Side chain changes in a minibinder against an N-acetyltransferase

The starting design is a 65-residue minibinder modelled against an N-acetyltransferase from Actinomycetota. Its strands lie across a target helix and the loop that follows it, while one of its own loops reaches toward the target's sheet.

Target sequence: MAELQYPMPPLADTVVLLRPWRTEDVPGKLMAFGDPLVQQFAWSRTTAYTEADARDYFVEQETARRAGHALTVAVADPRDEATILGGASLYDVDRETERAGIGYWLAPEARGRGAATHTVRLLAGWAFSALGMKRITLTCGPDNDASQRVAGRCGFVREGVLRSDVVFKGGRRDSVVFSLLPGELR

Starting binder sequence: MRSEDISEEELREILRLVREARNERFVKAPSGVFTAIVSDEDIVYIFPRGSFEEGAVFKEKLDRR

The predicted pose of the binder on its target:
């Protein structure tokens, strides 16, 4: 089992910087997860997001990265690395079948500036070039129009709806599935 | 248990498979909806398929006596 190494240097452009999470990020993540849209689309539980949830998440994601299962980054402002714009992950990484999923969320103040599109481009590009992935998926709720547009801008192809796909907020949700193959990234 | 979505039977089977594997690599549950990862400290983390922000739905240190 090969550990997933963080990109070196960190993936970045003029809009976003994708860097490892730091302990100092806990307050920013906690504040972001108080936002109603983050709660609606990124937090599957009915309970409030706590400082313990944030700290546990960092440990769990480092464990997953060392096992080769996931790679999770802070989305930061390239002009001020302490400013958290959101988070992103390459998850469900399967090196044998050369597949992975991409997910992201944005803090309220990061919306409307292309941060999601730039984040997905950088991370998908790296997954293709550095990890040799052959298929990347992005799933989102049918009511998450913003994420569906981000997928479209990046060149993802809509494949359909997985009915009752995930547990979310004490119920179940459908997922719209988008996929991206090498050479399709825009 | 932090999530109501994993049955006691499935959890027991995952933990049995994890003890047999004894590695840090992930172990897919028979149902296909969970992946288990074991850290160097013998902590089992169980992640639901498709989750990227909620973290593990189960976390417990294994008894290695």
């Amino acid at each position: 089992m090969a550990e997933l190494q963080y990109p070196m240097p960190p993936l970045a452009d003029t809009v976003v910087l994708l860097r490892p999470w730091r302990t100092e990020d806990v307050p920013g993540k906690l504040m972001a997860f108080g936002d109603p849209l983050v709660q609606q689309f990124a937090w599957s539980r009915t309970t409030a997001y706590t400082e313990a949830d944030a700290r546990d998440y960092f440990v769990e994601q480092e464990t997953a990265r060392r096992a080769g299962h996931a790679l999770t980054v802070a989305v930061a402002d390239p002009r001020d690395e302490a400013t958290i714009l959101g988070g992103a992950s390459l998850y469900d990484v399967d090196r044998e079948t050369e597949r992975a999923g991409i997910g992201y969320w944005l803090a309220p103040e990061a919306r409307g500036r292309g941060a999601a599109t730039h984040t997905v481009r950088l991370l998908a590009g790296w997954a293709f070039s550095a990890l040799g992935m052959k298929r990347i998926t992005l799933t989102c709720g049918p009511d998450n129009d913003a994420s569906q547009r981000v997928a479209g801008r990046c060149g993802f192809v809509r494949e359909g709806v997985l009915r009752s796909d995930v547990v979310f907020k004490g119920g179940r949700r459908d997922s719209v599935v988008f996929s991206l193959l090498p050479g399709e990234l825009r | 248990m932090r999530s109501e979505d994993i049955s006691e039977e499935e959890l027991r089977e995952i933990l049995r498979l994890v003890r047999e594997a004894r590695n840090e690599r992930f172990v897919k549950a028979p149902s296909g909806v969970f992946t288990a990862i074991v850290s160097d400290e013998d902590i089992v983390y169980i992640f639901p398929r498709g989750s990227f922000e909620e973290g593990a739905v189960f976390k417990e240190k294994l008894d290695r006596r």

The binder's Thr35, Ile37, Tyr45 and Phe47 cover the target's surface from Glu60 to His69, and its Phe52 rests against target Ser89, Tyr91, Gly103 and Tyr104. All structures and binding effects here are computed rather than measured, each verdict reflecting how a predicted interface is judged. Each round mutates the baseline, meaning the best design so far.

Q: Round 1 changes binder arginine 25, a loop residue with no steady target contact, to lysine. Is predicted binding weaker or stronger?

A: Neither, so the baseline stays. Lys25 only grazes target Ala67, and binder Glu54 and Ala56 lose contacts with target Trp43 and Arg45. Lysine is long and positive like arginine, which may make it an adequate substitute.

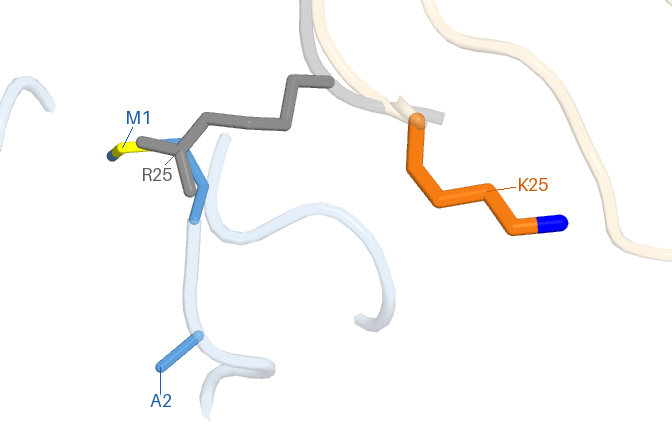
Arginine 25 (gray) to lysine (orange), with target Met1 and Ala2 in blue. Only one of the repeated predictions is pictured each time, with dashes for its possible hydrogen bonds; a bond that most other predictions lack is treated as absent in the text.

Q: Round 2 changes binder arginine 25 to methionine and phenylalanine 26 to tryptophan. Arg25 has no steady partner, while Phe26, on the first strand, lies against target Met1 and His69. Is the target predicted to be held more firmly than by the baseline?

A: No, less firmly, and both mutations are dropped. The variant cannot be placed reliably, so its contacts offer no explanation and neither mutation can be singled out.

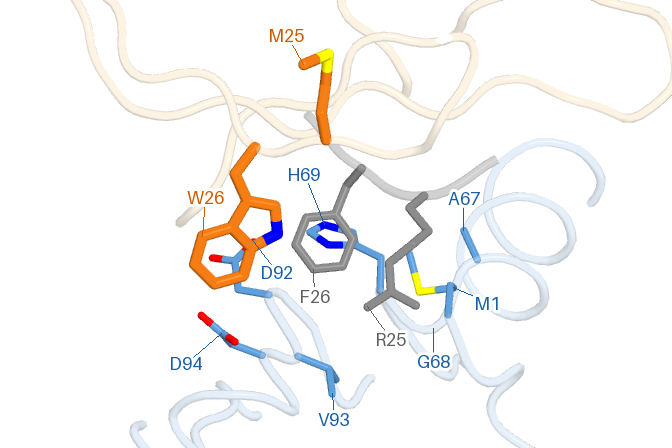
Arginine 25 to methionine and phenylalanine 26 to tryptophan, overlaid on the earlier pose near target Met1, His69 and Asp94.

Q: Round 3 changes two binder loop residues, aspartate 5 to proline and glycine 55 to serine. Asp5 rests on target Val167, and Gly55 skims target Tyr57 and Glu60. What affinity change is expected?

A: None to speak of, and the baseline stands. Pro5 leaves the target, Ser55 makes only glancing contacts, and backbone hydrogen bonds to target Arg45 disappear. The mutations may each matter little, or they may offset one another.

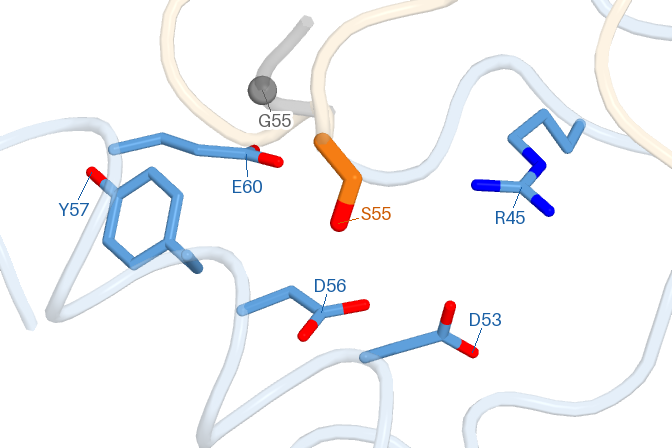
Glycine 55 to serine, with target Arg45, Asp53, Asp56, Tyr57 and Glu60.

Q: Round 4 changes binder isoleucine 37 to valine. On the second strand, Ile37 sits against target Ala64, Ala67 and His69. Weaker or stronger in the prediction?

A: Stronger, and Val37 joins the baseline. It touches target Thr63, Ala67 and His69, and binder Phe47 now reaches that histidine too. Valine keeps the branched shape that suits a strand, and being a carbon smaller, it may fit more easily against the helix.

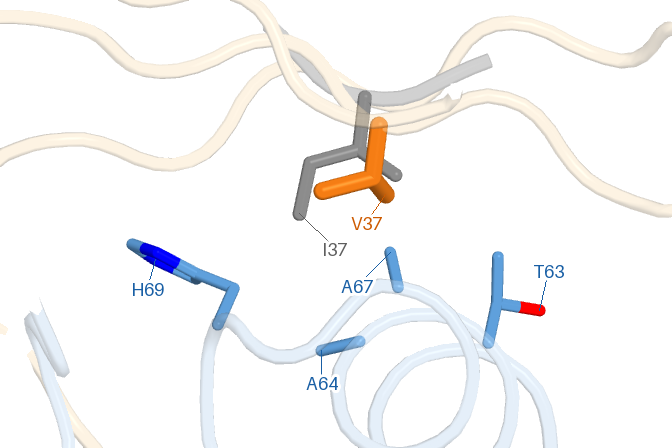
Isoleucine 37 to valine, with target Thr63, Ala64, Ala67 and His69.

Q: Round 5 changes binder aspartate 40 to serine and glycine 55 to arginine. From their loops, Asp40 brushes target Arg66 and Gly55 brushes target Arg45, Tyr57, Glu60 and Gln61. Does this leave the target more firmly bound in the model?

A: Yes, more firmly, and both mutations carry forward. Ser40 has no steady partner. Arg55 lies along target Trp43, Arg45 and Tyr57 and forms salt bridges with target Asp53, Asp56 and Glu60. That acidic patch plausibly outweighs repulsion from the target's Arg45, though this round alone cannot divide the credit.

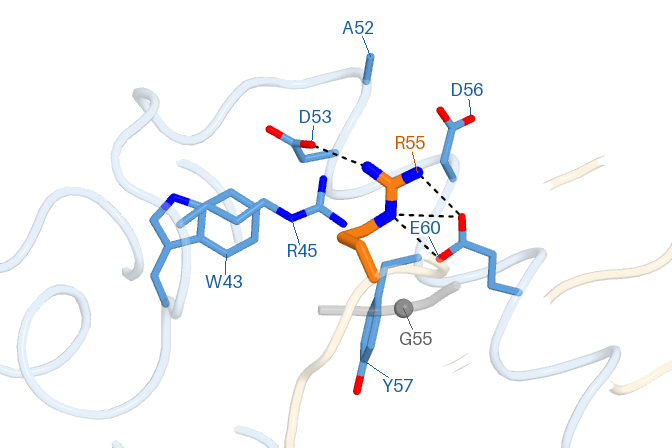
Glycine 55 to arginine, with target Trp43, Arg45, Asp53, Asp56 and Glu60.

Q: Round 6 changes binder arginine 25, which in this baseline rests on target Ala67, to leucine. What is the expected affinity change?

A: A large decrease, so Arg25 stays. Leu25 finds no lasting contact, binder Phe26 leaves target Ala67 and His69, and binder Lys28 loses its salt bridge to target Asp94. A shorter, hydrophobic side chain here seems to unsettle the neighboring strand.

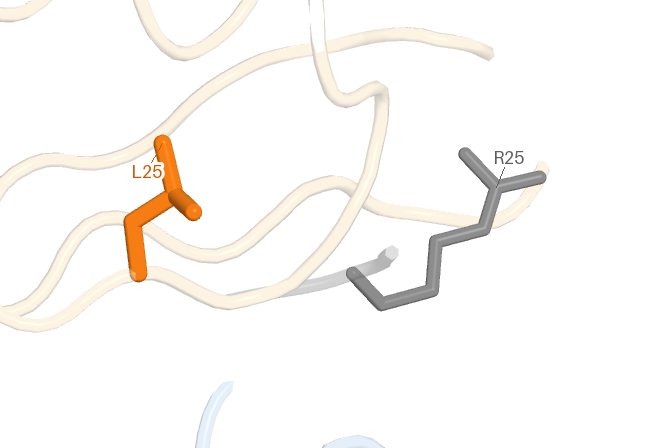
Arginine 25 to leucine, with the old binder overlaid on the new pose and no target residue near enough to draw.

Q: Round 7 changes binder glutamate 53 to glutamine. This loop residue forms a salt bridge with target Lys29, touches target Phe33, and hydrogen bonds to target Tyr57 and Trp105. Is modelled binding weaker or stronger?

A: Neither, and Glu53 is retained. Gln53 trades those contacts for a hydrogen bond to target Ser44, while binder Glu54 leaves that serine and takes over target Lys29 and Phe33. The neighboring acid probably covers for the missing charge.

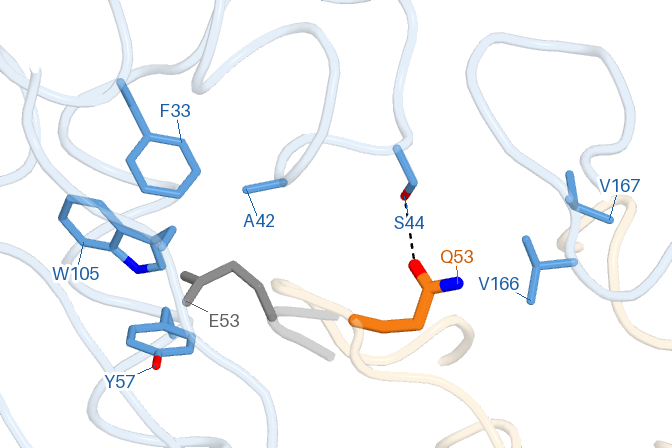
Glutamate 53 to glutamine, with target Phe33, Ser44, Tyr57 and Trp105.

Q: Round 8 changes binder serine 40, which has no steady target contact, back to aspartate. Is a firmer hold predicted?

A: Yes, and Asp40 returns to the baseline. It only grazes target Arg66, but attraction between the opposite charges may help. The design now differs from the round 4 baseline by Arg55 alone, which assigns the gain in round 5 to that arginine.

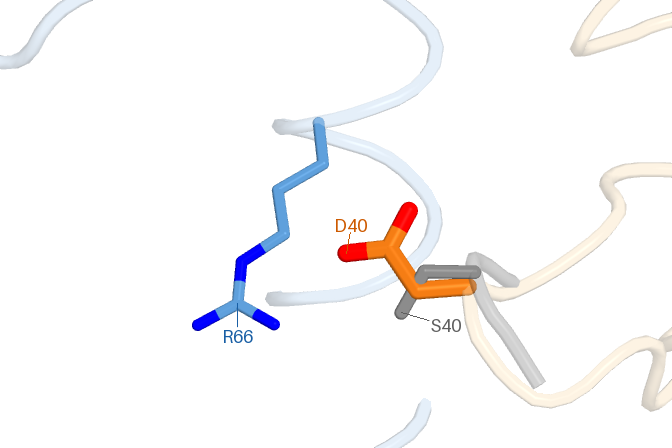
Serine 40 to aspartate, with target Arg66.

Q: Round 9 changes binder valine 37 to isoleucine and glutamate 53 to glycine. Val37 contacts target Thr63, Ala64, Ala67 and His69, and Glu53 engages target Lys29, Phe33, Tyr57 and Trp105. How is affinity expected to change?

A: It decreases, and neither mutation is kept. Ile37 misses target Ala67, and Gly53 retains just a light touch on target Tyr57. Both may contribute, since round 4 favors valine and glycine has no side chain to form a salt bridge.

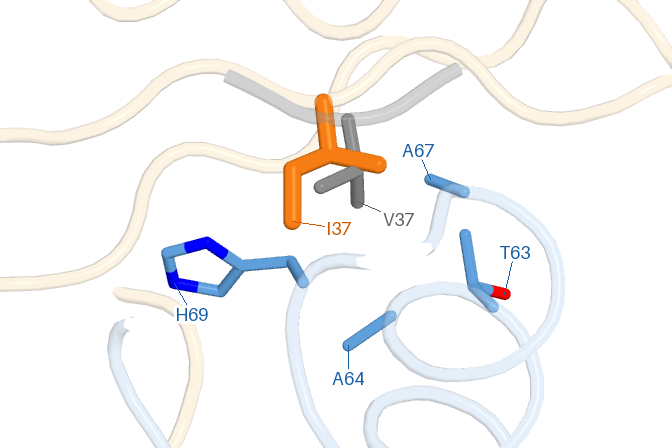
Valine 37 to isoleucine, with target Thr63, Ala64, Ala67 and His69.

Q: Round 10 changes binder arginine 55, the partner of target Asp53, Asp56 and Glu60, to phenylalanine. Weaker or stronger, as computed?

A: Much weaker, so the baseline stays. Phe55 still lies against target Trp43 and Arg45, but the salt bridges vanish, as does binder Ala56's backbone hydrogen bond to target Arg45. An uncharged ring appears poorly suited to this acidic patch.

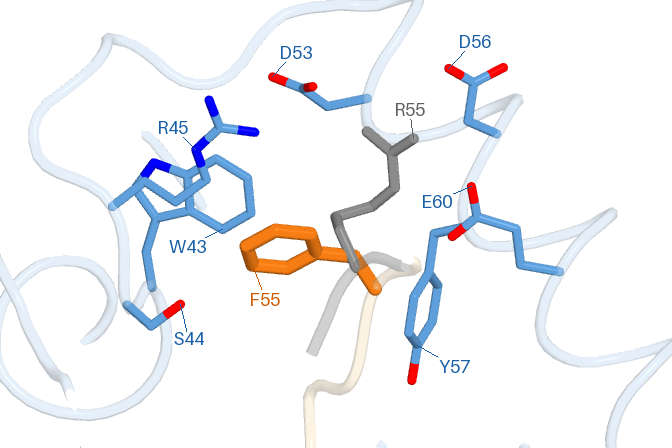
Arginine 55 to phenylalanine, with target Trp43, Arg45, Asp53, Asp56 and Glu60.

Q: Round 11 changes binder phenylalanine 26 to lysine. The ring currently touches target Met1, Ala67, Gly68 and His69. Is the target expected to be bound more firmly?

A: Yes, more firmly, and Lys26 enters the baseline. It lies against target His69 and hydrogen bonds both to that residue and to the backbone of target Val93. Binder Arg49 also regains its salt bridge with target Asp165. Lysine likely suits this site because its carbon chain can pack while its tip donates hydrogen bonds, which a phenyl ring cannot offer.

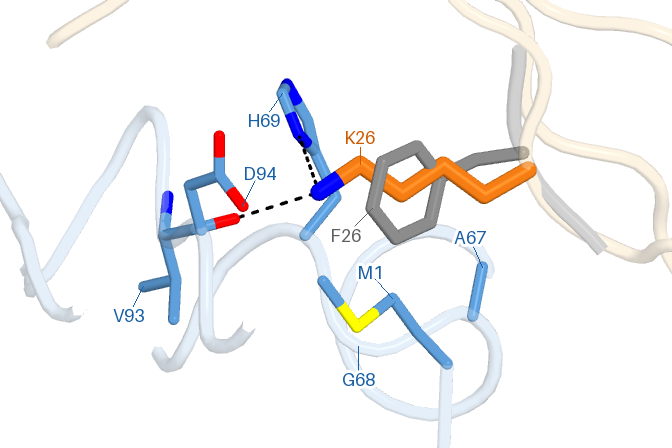
Phenylalanine 26 to lysine, with target Met1, His69, Val93 and Asp94.

Q: Round 12 changes binder lysine 26 to serine and glutamate 54 to isoleucine. Lys26 hydrogen bonds to target His69 and Val93, and the loop residue Glu54 to target Ser44. What affinity change is expected?

A: A large decrease, and both mutations are discarded. No dependable pose emerges. Serine may be too short to reach lysine's partners, and isoleucine's side chain cannot hydrogen bond, but their separate effects are unknown.

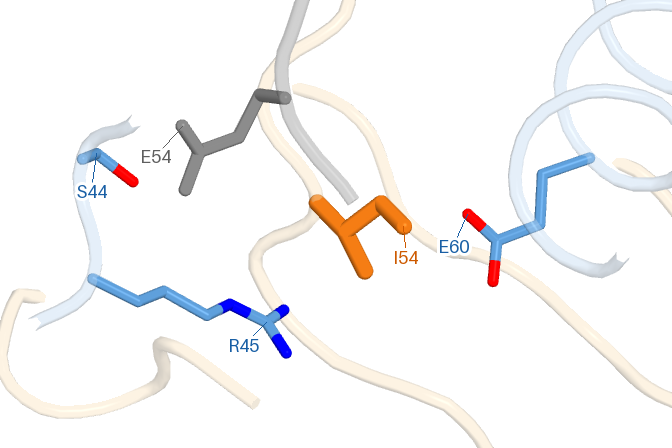
Glutamate 54 to isoleucine, overlaid on the earlier pose near target Ser44, Arg45 and Glu60.

Q: Round 13 changes binder arginine 25, still resting on target Ala67, to valine. Is predicted binding weaker or stronger?

A: Far weaker, so Arg25 remains. Val25 makes no steady contact. Binder Lys26 leaves target His69 for target Asp94, which loses its pairing with binder Lys28. Taken with the lysine and leucine variants, this suggests that a long, positive residue at 25 helps keep the first strand seated.

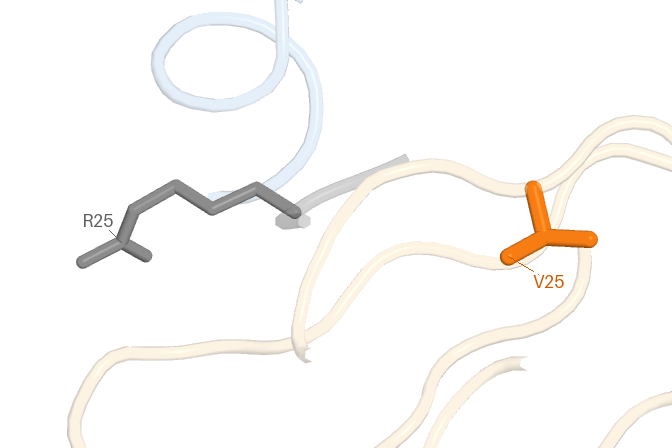
Arginine 25 to valine, with the old binder overlaid on the new pose and no target residue within drawing range.

Q: Round 14 changes binder arginine 55 to serine. Arg55 pairs with target Asp53, Asp56 and Glu60 and lies along target Trp43, Arg45 and Tyr57. Is the modelled hold firmer than the baseline's?

A: No, it is less firm, and Arg55 stays. Ser55 only brushes the patch, and binder Phe52 loses contact with target Ala88 and Trp105. Serine is polar, but presumably lacks the reach and charge to engage the acids.

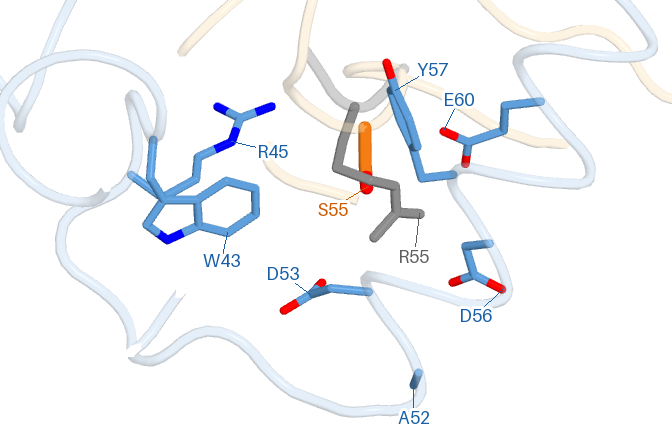
Arginine 55 to serine, with target Arg45, Asp53, Asp56, Tyr57 and Glu60.

Q: Round 15 changes binder arginine 55, with those same salt bridges and packing partners, to tryptophan. What is the expected affinity change?

A: A large decrease, leaving the baseline unchanged. Trp55 rests only on target Arg45, to which binder Ala56 loses its backbone hydrogen bond. Both aromatic residues break that bond and fare worse than serine, so rigid bulk probably adds to the cost of losing the charge.

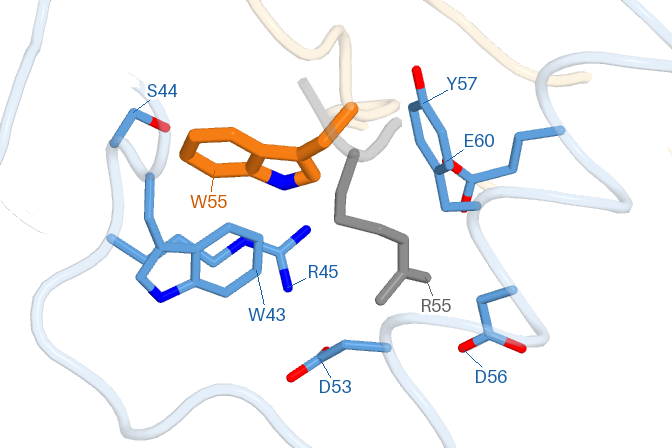
Arginine 55 to tryptophan, with target Trp43, Arg45, Asp53, Asp56 and Glu60.

Q: Round 16 changes binder arginine 49, a loop residue in a salt bridge with target Asp165, to glutamate. Weaker or stronger in the prediction?

A: Much weaker, and Arg49 is kept. The variant's placement is too uncertain to read contacts from. The likely cause is that reversing the charge turns attraction to target Asp165 into repulsion.

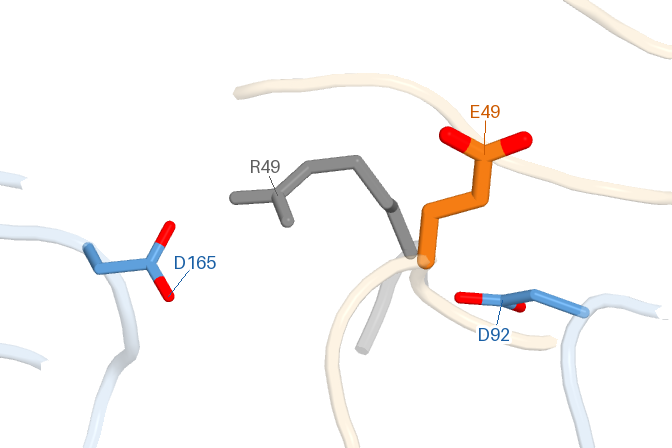
Arginine 49 to glutamate, with target Asp92 and Asp165.

Q: Round 17 changes binder lysine 28, which pairs with target Asp94 from the first strand, to glutamate. Is the target predicted to be held more firmly?

A: No, far less firmly, so Lys28 stays. Glu28 has no steady partner, and the salt bridge from binder Arg49 to target Asp165 also disappears. Repulsion from target Asp94 may shift this side of the binder.

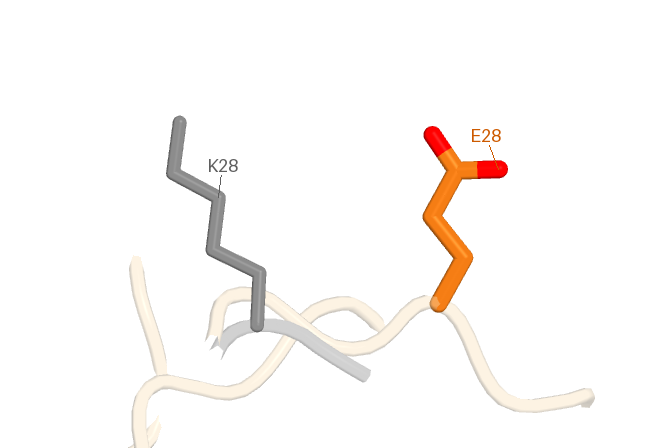
Lysine 28 to glutamate, with the old binder overlaid on the new pose and no target residue close enough to show.

Q: Round 18 changes binder glutamate 53 to aspartate and glutamate 54 to tyrosine. Glu53 engages target Lys29, Phe33, Tyr57 and Trp105, and Glu54 hydrogen bonds to target Ser44. What affinity change is expected?

A: A large decrease, and neither mutation is kept. Without a trustworthy pose, the cause is uncertain. Aspartate may fall short of target Lys29, while tyrosine removes the acid that steps in during round 7.

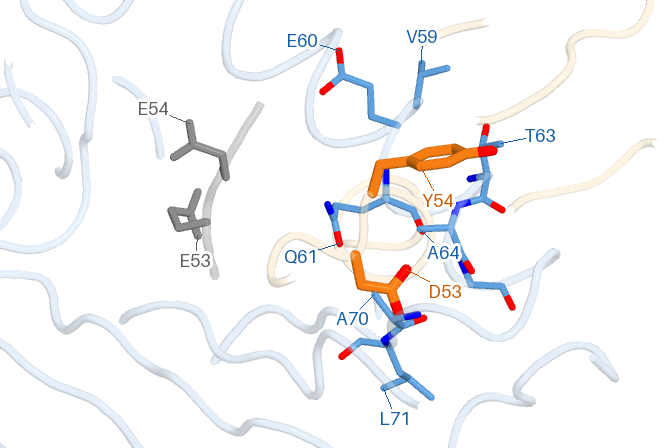
Glutamate 53 to aspartate and glutamate 54 to tyrosine, overlaid on the earlier pose, with target Glu60, Gln61, Thr63 and Ala64.

The best design overall is the baseline set in round 11. It carries phenylalanine 26 to lysine, isoleucine 37 to valine and glycine 55 to arginine. Its interface is modelled with confidence, and its predicted binding is far better than the starting design's.

Final binder sequence: MRSEDISEEELREILRLVREARNERKVKAPSGVFTAVVSDEDIVYIFPRGSFEERAVFKEKLDRR

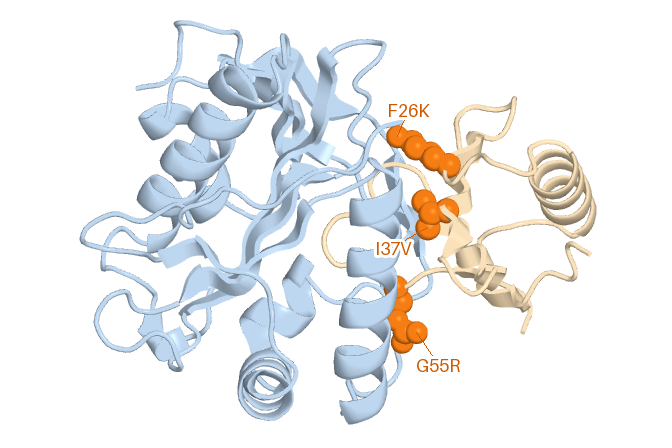
The whole final complex, with the target pale blue, the binder pale orange and the side chains that differ from the start as orange spheres.

Above all, the predictions favor long, positive side chains facing this target's acids. Binder Arg55 meets target Asp53, Asp56 and Glu60, binder Arg49 meets target Asp165, and binder Lys28 meets target Asp94. They also favor lysine at binder position 26, hydrogen bonding to target His69 and Val93, with Arg25 beside it. Binder acids suit the target's positive residues: in the final model, Asp40 pairs with target Arg66 and Glu53 with target Lys29, although glutamine is tolerated at 53 with Glu54 next door.

For packing, the predictions prefer valine to isoleucine at binder position 37, against the target helix. Binder Tyr45 and Phe47 also lie on that helix and Phe52 on the target's sheet, though none is tested by mutation. The binder changes to avoid, by these predictions, are glutamate at 28 or 49, branched hydrophobic residues at 25, and aromatic or small residues at 55. Replacing Glu54 also calls for caution, though that evidence comes only from paired mutations.